# Tuning a nanobody against a Leifsonia antitoxin-like protein

The target was an antitoxin Xre/MbcA/ParS-like toxin-binding domain-containing protein from Leifsonia, possibly just one domain of it. The binder was a nanobody (VHH), numbered here sequentially along its chain, as the target is. All structures and changes in binding were predicted by computation, and none was checked experimentally.

Target sequence: MAPRGKDKEVIWLAQCLLDGIGASLLSRLAGTESPLGAYVWPEWGDPGPDAAEAARVRVAYDVWKMLAPRRGDDWVVEWLMTPNPVVGRRPADAIAADDFAGVLQAAQFVRDGDALDDPDEDEEYEEEL

Starting nanobody: QVQLVESGGGLVQPGGSLRLSCVDSRSDFSDSTANWYRQAPGKERELVAALFVRGDTVYADSVKGRFTISRDNAKNTVYLQMRDLKPEDTAVYYCNLRERGSPEYGPWGQGTQVTVSS

Co-folded model of the target and the binder:
């Protein structure tokens, strides 16, 4: 695994998720045994996320970024913790199991529905991210 | 530029209590993660406690059960209530606030000294 500090993007994504979805949920979906590690990876001597943890954080961030701007953080937290028929289980648990495709598809369905509710006048100034 | 002012430090005996305050005198932070760090002489700065935007808290193992982080949004103030203080808690304590959506923390302030000695 890359040394701590070399993948600062993933650590930053995790810190954004701490703000958005909270520490307990982030720890759950990342699959970390140390909630402290998931919360403050670089500051307490934690070796940082391994490749599997990094992938889970990236997917969770993509989902959060996809849904939270229109739905709000509380809604996204509830969505991640609610069994979802497209996913077959809680999206948070699917992410923790490295089962990403259904989660991303389910999130896409929500975003596509949101776009239909607010179609052309919200050709927003969305910048490529 | 954000300026943070820490206060409330001092000299106390082991077993004593102090409450630290952190005020942002230059802006109104309503949606930020609050952190308390400390740095003992010759050691690296370490995170002591964090209060996240959604209300979760995290504490270093060495202070769990003795320290409590809290905030008063009406006063733009973050607190660290320290109880049952021990000599190993001696350090300069720093507050740091990260605004939602910001990738970085602002500059460190001067901190407030806590000295626990008989």
């Amino acid at each position: 695994m890359a040394p701590r500090g070399k993948d600062k993007e993933v650590i930053w994504l995790a810190q954004c998720l701490l703000d958005g979805i909270g520490a307990s949920l982030l720890s759950r979906l990342a699959g970390t045994e140390s909630p402290l590690g998931a919360y403050v990876w670089p500051e307490w001597g934690d070796p940082g996320p391994d490749a599997a943890e990094a992938a889970r954080v990236r997917v969770a961030y993509d989902v959060w970024k996809m849904l939270a701007p229109r739905r709000g953080d509380d809604w996204v937290v509830e969505w991640l913790m609610t069994p979802n028929p497209v996913v077959g289980r809680r999206p948070a648990d699917a992410i923790a199991a490295d089962d990403f495709a259904g989660v991303l598809q389910a999130a896409q369905f929500v975003r596509d529905g949101d776009a239909l509710d607010d179609p052309d006048e919200d050709e927003e100034y969305e910048e490529e991210l | 530029q954000v300026q943070l002012v820490e206060s409330g430090g001092g000299l106390v005996q082991p077993g004593g209590s102090l409450r630290l305050s952190c005020v942002d005198s230059r802006s109104d932070f309503s949606d930020s993660t609050a952190n308390w760090y400390r740095q003992a002489p010759g050691k690296e700065r370490e995170l002591v406690a964090a209060l996240f935007v959604r209300g979760d808290t995290v504490y270093a193992d060495s202070v769990k059960g003795r320290f409590t982080i809290s905030r008063d949004n009406a006063k733009n103030t973050v607190y660290l209530q320290m109880r049952d203080l021990k000599p190993e808690d001696t350090a300069v304590y720093y507050c740091n606030l990260r605004e939602r959506g910001s990738p970085e923390y602002g500059p460190w302030g001067q901190g407030t000294q806590v000295t626990v000695s008989s």

The starting design sat against a largely helical surface. In CDR2, F52 lay against target L18, V53 against D19 and D56 against A23. Binder R54 ran along target D19, G20 and I21, hydrogen bonding to the G20 backbone and forming a salt bridge with D74. T33 of CDR1 hydrogen bonded to target D19. In CDR3, R98 and R100 paired with the target's D19 and D73 respectively, and P103 rested on its W12. Off to one side, binder L47, V58 and A60 gathered around target W44.

## 1. Y59→N

Replacing Y59 in CDR2 with asparagine was expected to enhance affinity. The tyrosine had only grazed target W44, and the smaller asparagine made no lasting contact at all. Elsewhere, binder A60 lost its contact with W44, while the backbone of binder G101 gained a hydrogen bond to target D19. The benefit may have come from a small resettling toward D19, since the new side chain's contacts did not account for it. This candidate became the running best.

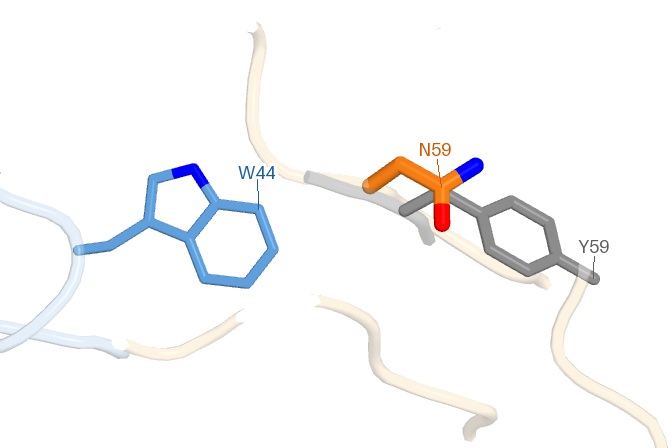
Y59→N near target W44, with the old side chain in gray, the new one in orange and target residues in blue. Dashes in these pictures mark polar contacts in a single prediction; the text counts only contacts that most of the models share.

## 2. R54→K and P103→S

The pairing of R54→K in CDR2 with P103→S in CDR3 was expected to reduce affinity. The candidate could not be placed reliably on the target, so only the old contacts offered clues. The arginine had bridged to target D74 while bonding to the G20 backbone, and the proline had leaned on target W12. Lysine keeps the charge but lacks the broad guanidinium group that can serve several partners at once, and serine offers little surface to an indole ring. Either could have been responsible, and neither was kept.

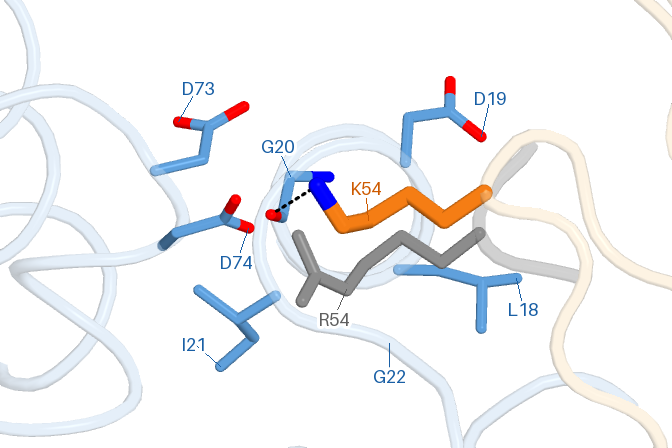
R54→K beside target D19, G20, I21 and D74.

## 3. V58→M and P103→Y

With V58→M in CDR2 and P103→Y in CDR3, affinity was expected to stay about the same. Valine had just brushed target L36, whereas methionine reached A23, P35 and L36. Tyrosine extended the proline's contact with target W12 to K8, I11 and P42. The extra contact brought no net advantage, and the pairing left open whether both mutations were neutral or one offset the other. The running best was unchanged.

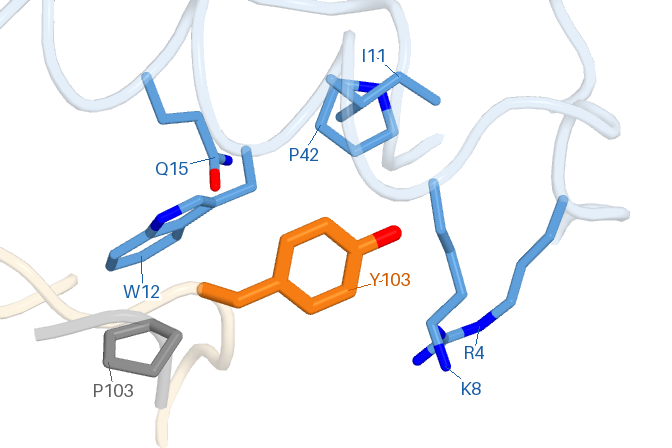
P103→Y among target K8, I11, W12 and P42.

## 4. T33→N and V53→I

An enhancement of affinity was expected from T33→N in CDR1 together with V53→I in CDR2. Both positions faced target D19. In the running best, the threonine's contact with it had become marginal, and asparagine, whose amide reaches farther, made a hydrogen bond. Isoleucine lay against D19 as valine had.

Nearby, binder R54 traded its contact with target D19 for one with G22, binder D56 bonded to the target's S24 backbone, and framework Y37 bonded to target E43. The N33 bond was a plausible source of the gain, although it was not tested alone. Both mutations were carried forward.

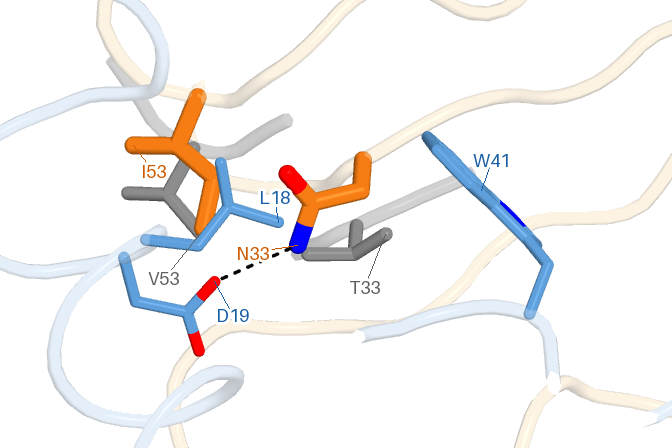
T33→N and V53→I next to target L18 and D19.

## 5. F52→S and R98→Q

Combining F52→S in CDR2 and R98→Q in CDR3 was expected to reduce affinity sharply, and no dependable binding mode emerged. The phenylalanine had covered target L18 and A23, while the arginine had lain along Q15 and formed a salt bridge with D19. Serine cannot supply that hydrophobic surface, and glutamine has no charge to offer the aspartate. With both features removed at once, their separate costs were unknown. The pair was dropped.

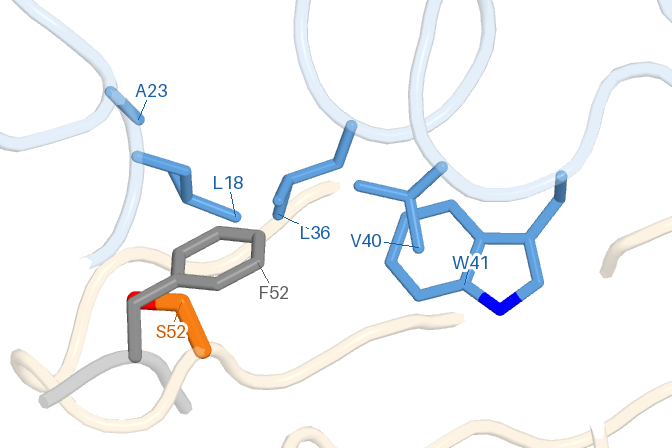
F52→S near target L18, A23 and L36.

## 6. R54→V and P103→A

A large reduction in affinity was expected for R54→V with P103→A. Valine still touched target I21 and G22, but the arginine's hydrogen bond to the G20 backbone and salt bridge to D74 were gone. Binder D56 also lost its close fit against target A23. At position 103, proline and alanine alike only skimmed target Q15. The visible damage therefore centered on position 54, suggesting that nonpolar contact there was a poor substitute for polar bonds, though the alanine could have contributed. Neither mutation was retained.

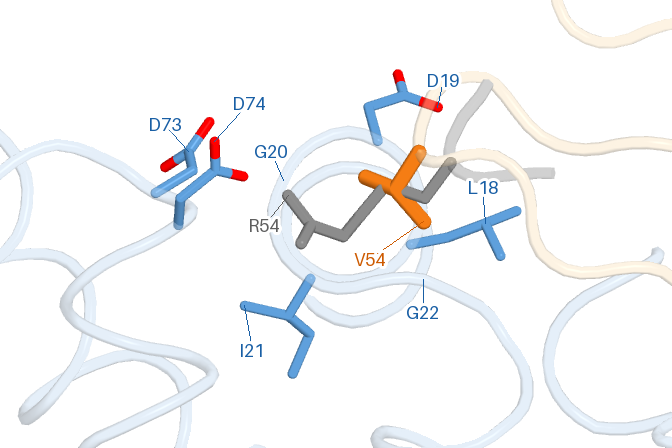
R54→V facing target G20, I21, G22 and D74.

## 7. D56→E

On its own, D56→E in CDR2 was expected to enhance affinity. The aspartate had already hydrogen bonded to the backbone of target A23 and S24 and to the serine's side chain. Glutamate preserved all of this and added close contact with S24. A carboxylate suits exposed backbone amides and a hydroxyl, and the extra methylene probably let it settle more comfortably. Framework L47 picked up target L36, while Y37 lost its bond to target E43. E56 entered the running best.

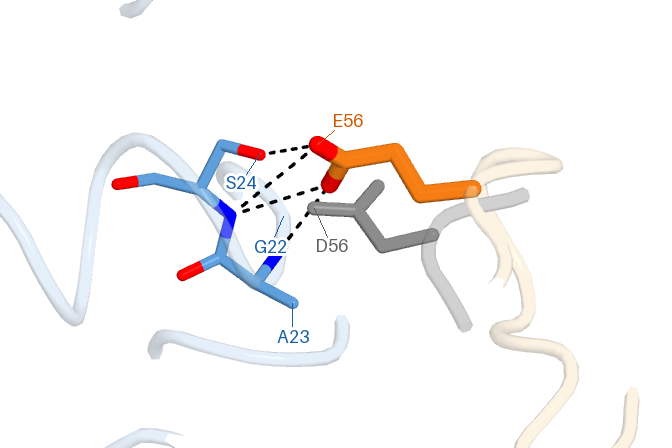
D56→E alongside target G22, A23 and S24.

## 8. S102→F and P103→Y

The neighboring CDR3 mutations S102→F and P103→Y were expected to enhance affinity. Phenylalanine made only glancing contact with target W12 and Q15, little more than serine had. Tyrosine spread across target I11 as well as W12, and its backbone hydrogen bonded to Q15. Proline has no backbone NH, so replacing it may have opened up that option. Binder R100 also drew against target D19, while G101 gave up its bond there.

The tyrosine looked the more engaged, but it had brought no net gain alongside M58 in candidate 3, so the credit stayed with the pair. Both were carried forward.

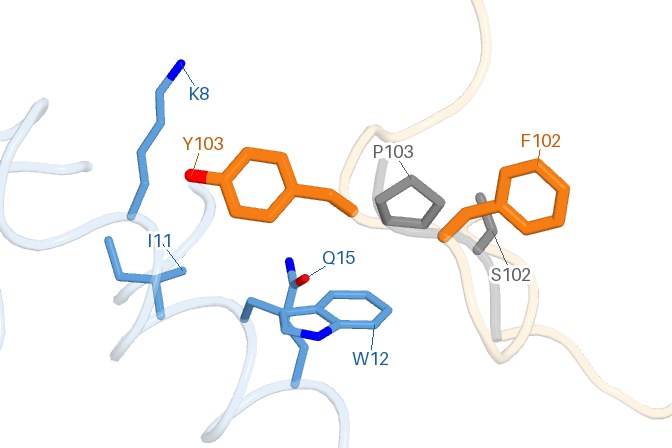
P103→Y and S102→F by target I11, W12 and Q15.

## 9. R54→Q and G101→N

Introducing R54→Q and, in CDR3, G101→N was expected to reduce affinity greatly. Glutamine bonded to the backbone of target D19 but lost the arginine's hold on G20, I21 and D74. Asparagine rested against target W12, which glycine had scarcely reached.

The whole nanobody shifted. Its R98 left target Q15 and engaged Y39 and E43, and its Y105 bonded to the E43 backbone, while I53 and E56 lost close contact with target D19 and S24 respectively. The new bonds apparently did not compensate for the disturbed CDR2 contacts, and the running best stood.

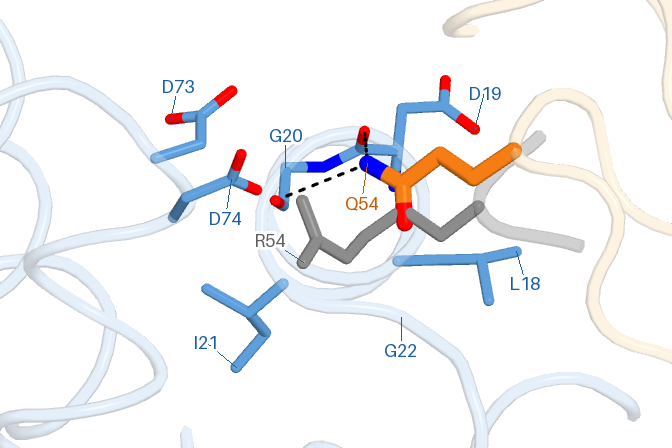
R54→Q near target D19, G20, I21 and D74.

## 10. R100→Y and Y103→L

Affinity was expected to fall steeply with R100→Y and Y103→L, both in CDR3. The arginine had lain against target D19 and bonded to its backbone. Tyrosine stayed beside D19 but hydrogen bonded to D73, removing a positive charge from an acidic neighborhood. Leucine kept contact with target W12 but lost I11 and the backbone bond to Q15.

Binder V58 and R98 also slipped from target P35 and Q15 respectively, although G101 regained its bond to D19. Lost charge, reduced coverage of the helix, or both could explain the result. The candidate was set aside.

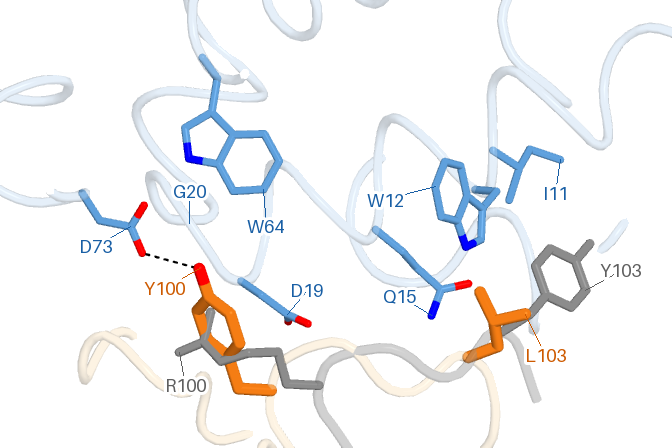
Y103→L and R100→Y with target I11, W12, Q15, D19 and D73.

## 11. N33→P

The single CDR1 mutation N33→P was expected to reduce affinity substantially, and it left the nanobody's placement uncertain. Asparagine had hydrogen bonded to target D19. Proline can donate no hydrogen bond and also constrains the backbone, so the cost may have reflected the missing bond, a distorted loop or both. N33 stayed.

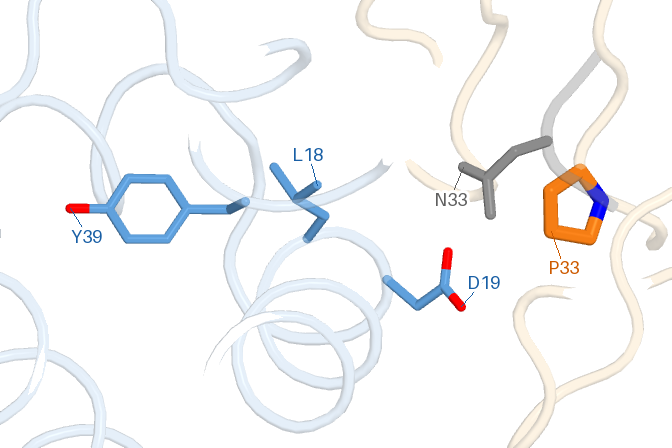
N33→P close to target L18, D19 and Y39.

## 12. F52→Y and I53→F

Together, F52→Y and I53→F in CDR2 were expected to cause a major reduction in affinity. No convincing complex was obtained. F52 had fitted against target L18 and A23, and I53 against D19. A hydroxyl might be hard to accommodate on that nonpolar patch, and a second ring next door might crowd the loop, but the two effects could not be separated. Both mutations were discarded.

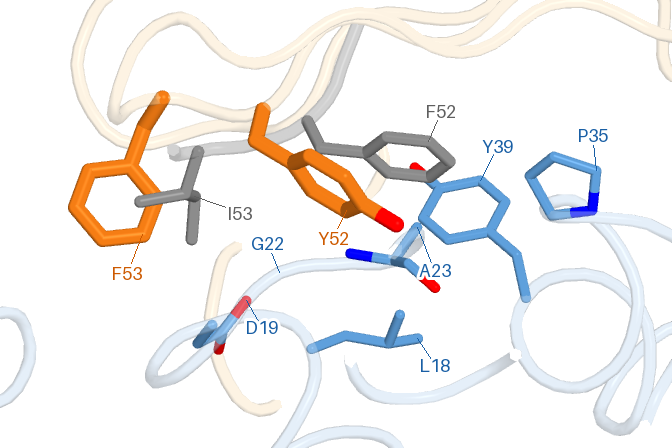
F52→Y and I53→F around target L18, D19 and A23.

## 13. F52→H and Y105→F

For F52→H with Y105→F in CDR3, the expectation was a severe reduction in affinity, and the binding orientation was unresolved. Y105 had made only slight contact with target E43, so suspicion fell more on exchanging the phenyl ring over L18 and A23 for a smaller, polar imidazole. That reading fitted the serine and tyrosine variants too, though each had also carried a second mutation. The running best was kept.

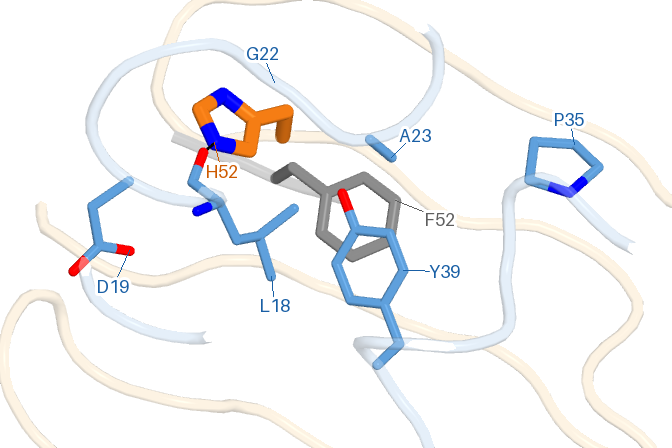
F52→H near target L18, A23 and P35.

## 14. E56→L

By itself, E56→L was expected to reduce affinity heavily, and the candidate found no well-defined position on the target. Leucine has comparable bulk but cannot accept the hydrogen bonds that glutamate took from target A23 and S24. Since aspartate had made those bonds too, the polar tip probably mattered more than size. E56 was retained.

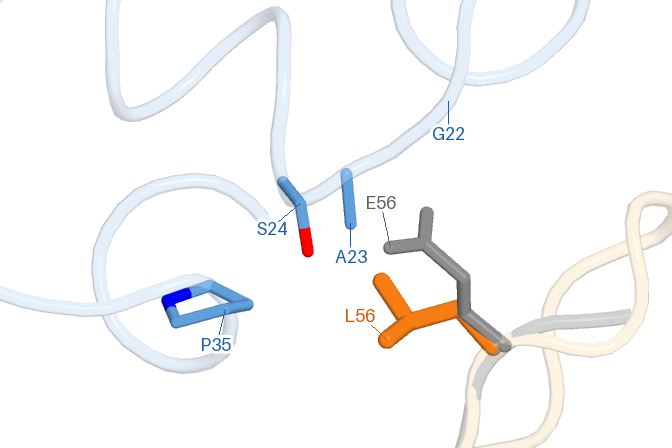
E56→L, with the variant laid onto the earlier design's pose, beside target G22, A23 and S24.

## 15. R54→F and G101→S

R54→F combined with G101→S was expected to reduce affinity by a wide margin. There was no trustworthy model of the complex to inspect. Phenylalanine could reproduce neither the bond to target G20 nor the salt bridge to D74. G101 had only brushed target W12 and D19, though its flexibility may have mattered to CDR3. Neither mutation was adopted.

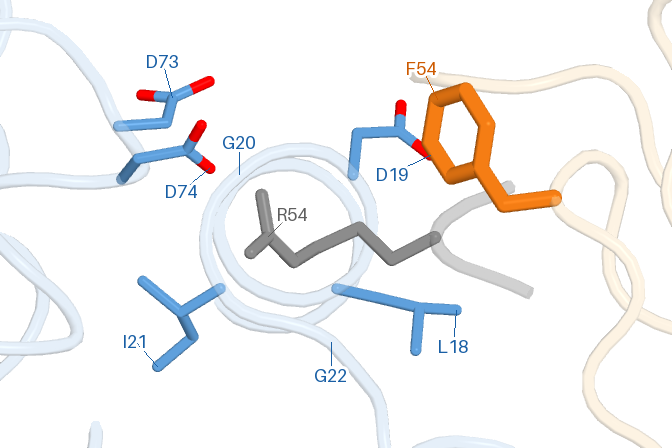
R54→F by target G20, I21, D73 and D74.

## The resulting design

Candidate 8 was the best overall, carrying T33→N, V53→I, D56→E, Y59→N, S102→F and P103→Y. It was expected to enhance affinity greatly over the starting design, and its interface was predicted with confidence. In that model, binder V58 lay against target P35 and L36, and the intermittent bond from framework Y37 to target E43 was present.

Final nanobody: QVQLVESGGGLVQPGGSLRLSCVDSRSDFSDSNANWYRQAPGKERELVAALFIRGETVNADSVKGRFTISRDNAKNTVYLQMRDLKPEDTAVYYCNLRERGFYEYGPWGQGTQVTVSS

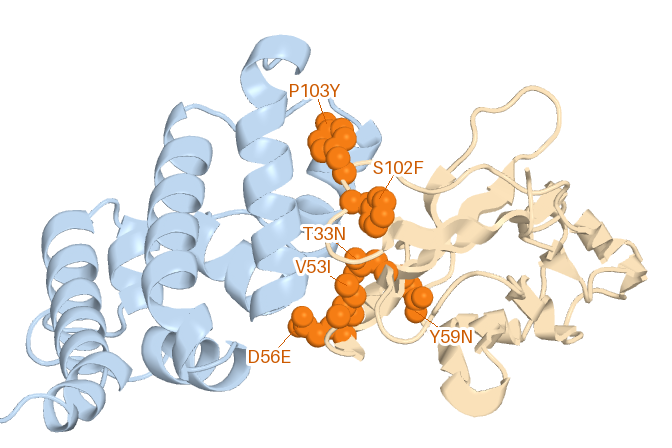
The whole final complex, with the target in pale blue, the binder in pale orange and side chains that differ from the start as orange spheres.

## What this target wants from a binder

The predictions favored surrounding target D19 with a hydrogen-bond donor at binder position 33, an aliphatic side chain at 53 and arginines at 98 and 100. In CDR2, they favored phenylalanine at 52 over target L18 and A23, arginine at 54 to link the G20 backbone with D74, and a carboxylate at 56, preferably glutamate, for A23 and S24. In CDR3, tyrosine at 103 covering target I11 and W12 was favored when accompanied by phenylalanine at 102. At 59, asparagine was preferred to tyrosine despite making no steady contact.

The clearest things to avoid, each tested alone, were proline at 33 and leucine at 56. Every candidate that replaced F52 or R54, even conservatively, was also expected to reduce affinity, as were those replacing R98 or R100, although all had a second mutation. Added contact alone did not guarantee a predicted gain, and the favored designs kept the polar bonds to the target's D19–S24 stretch and D74 intact.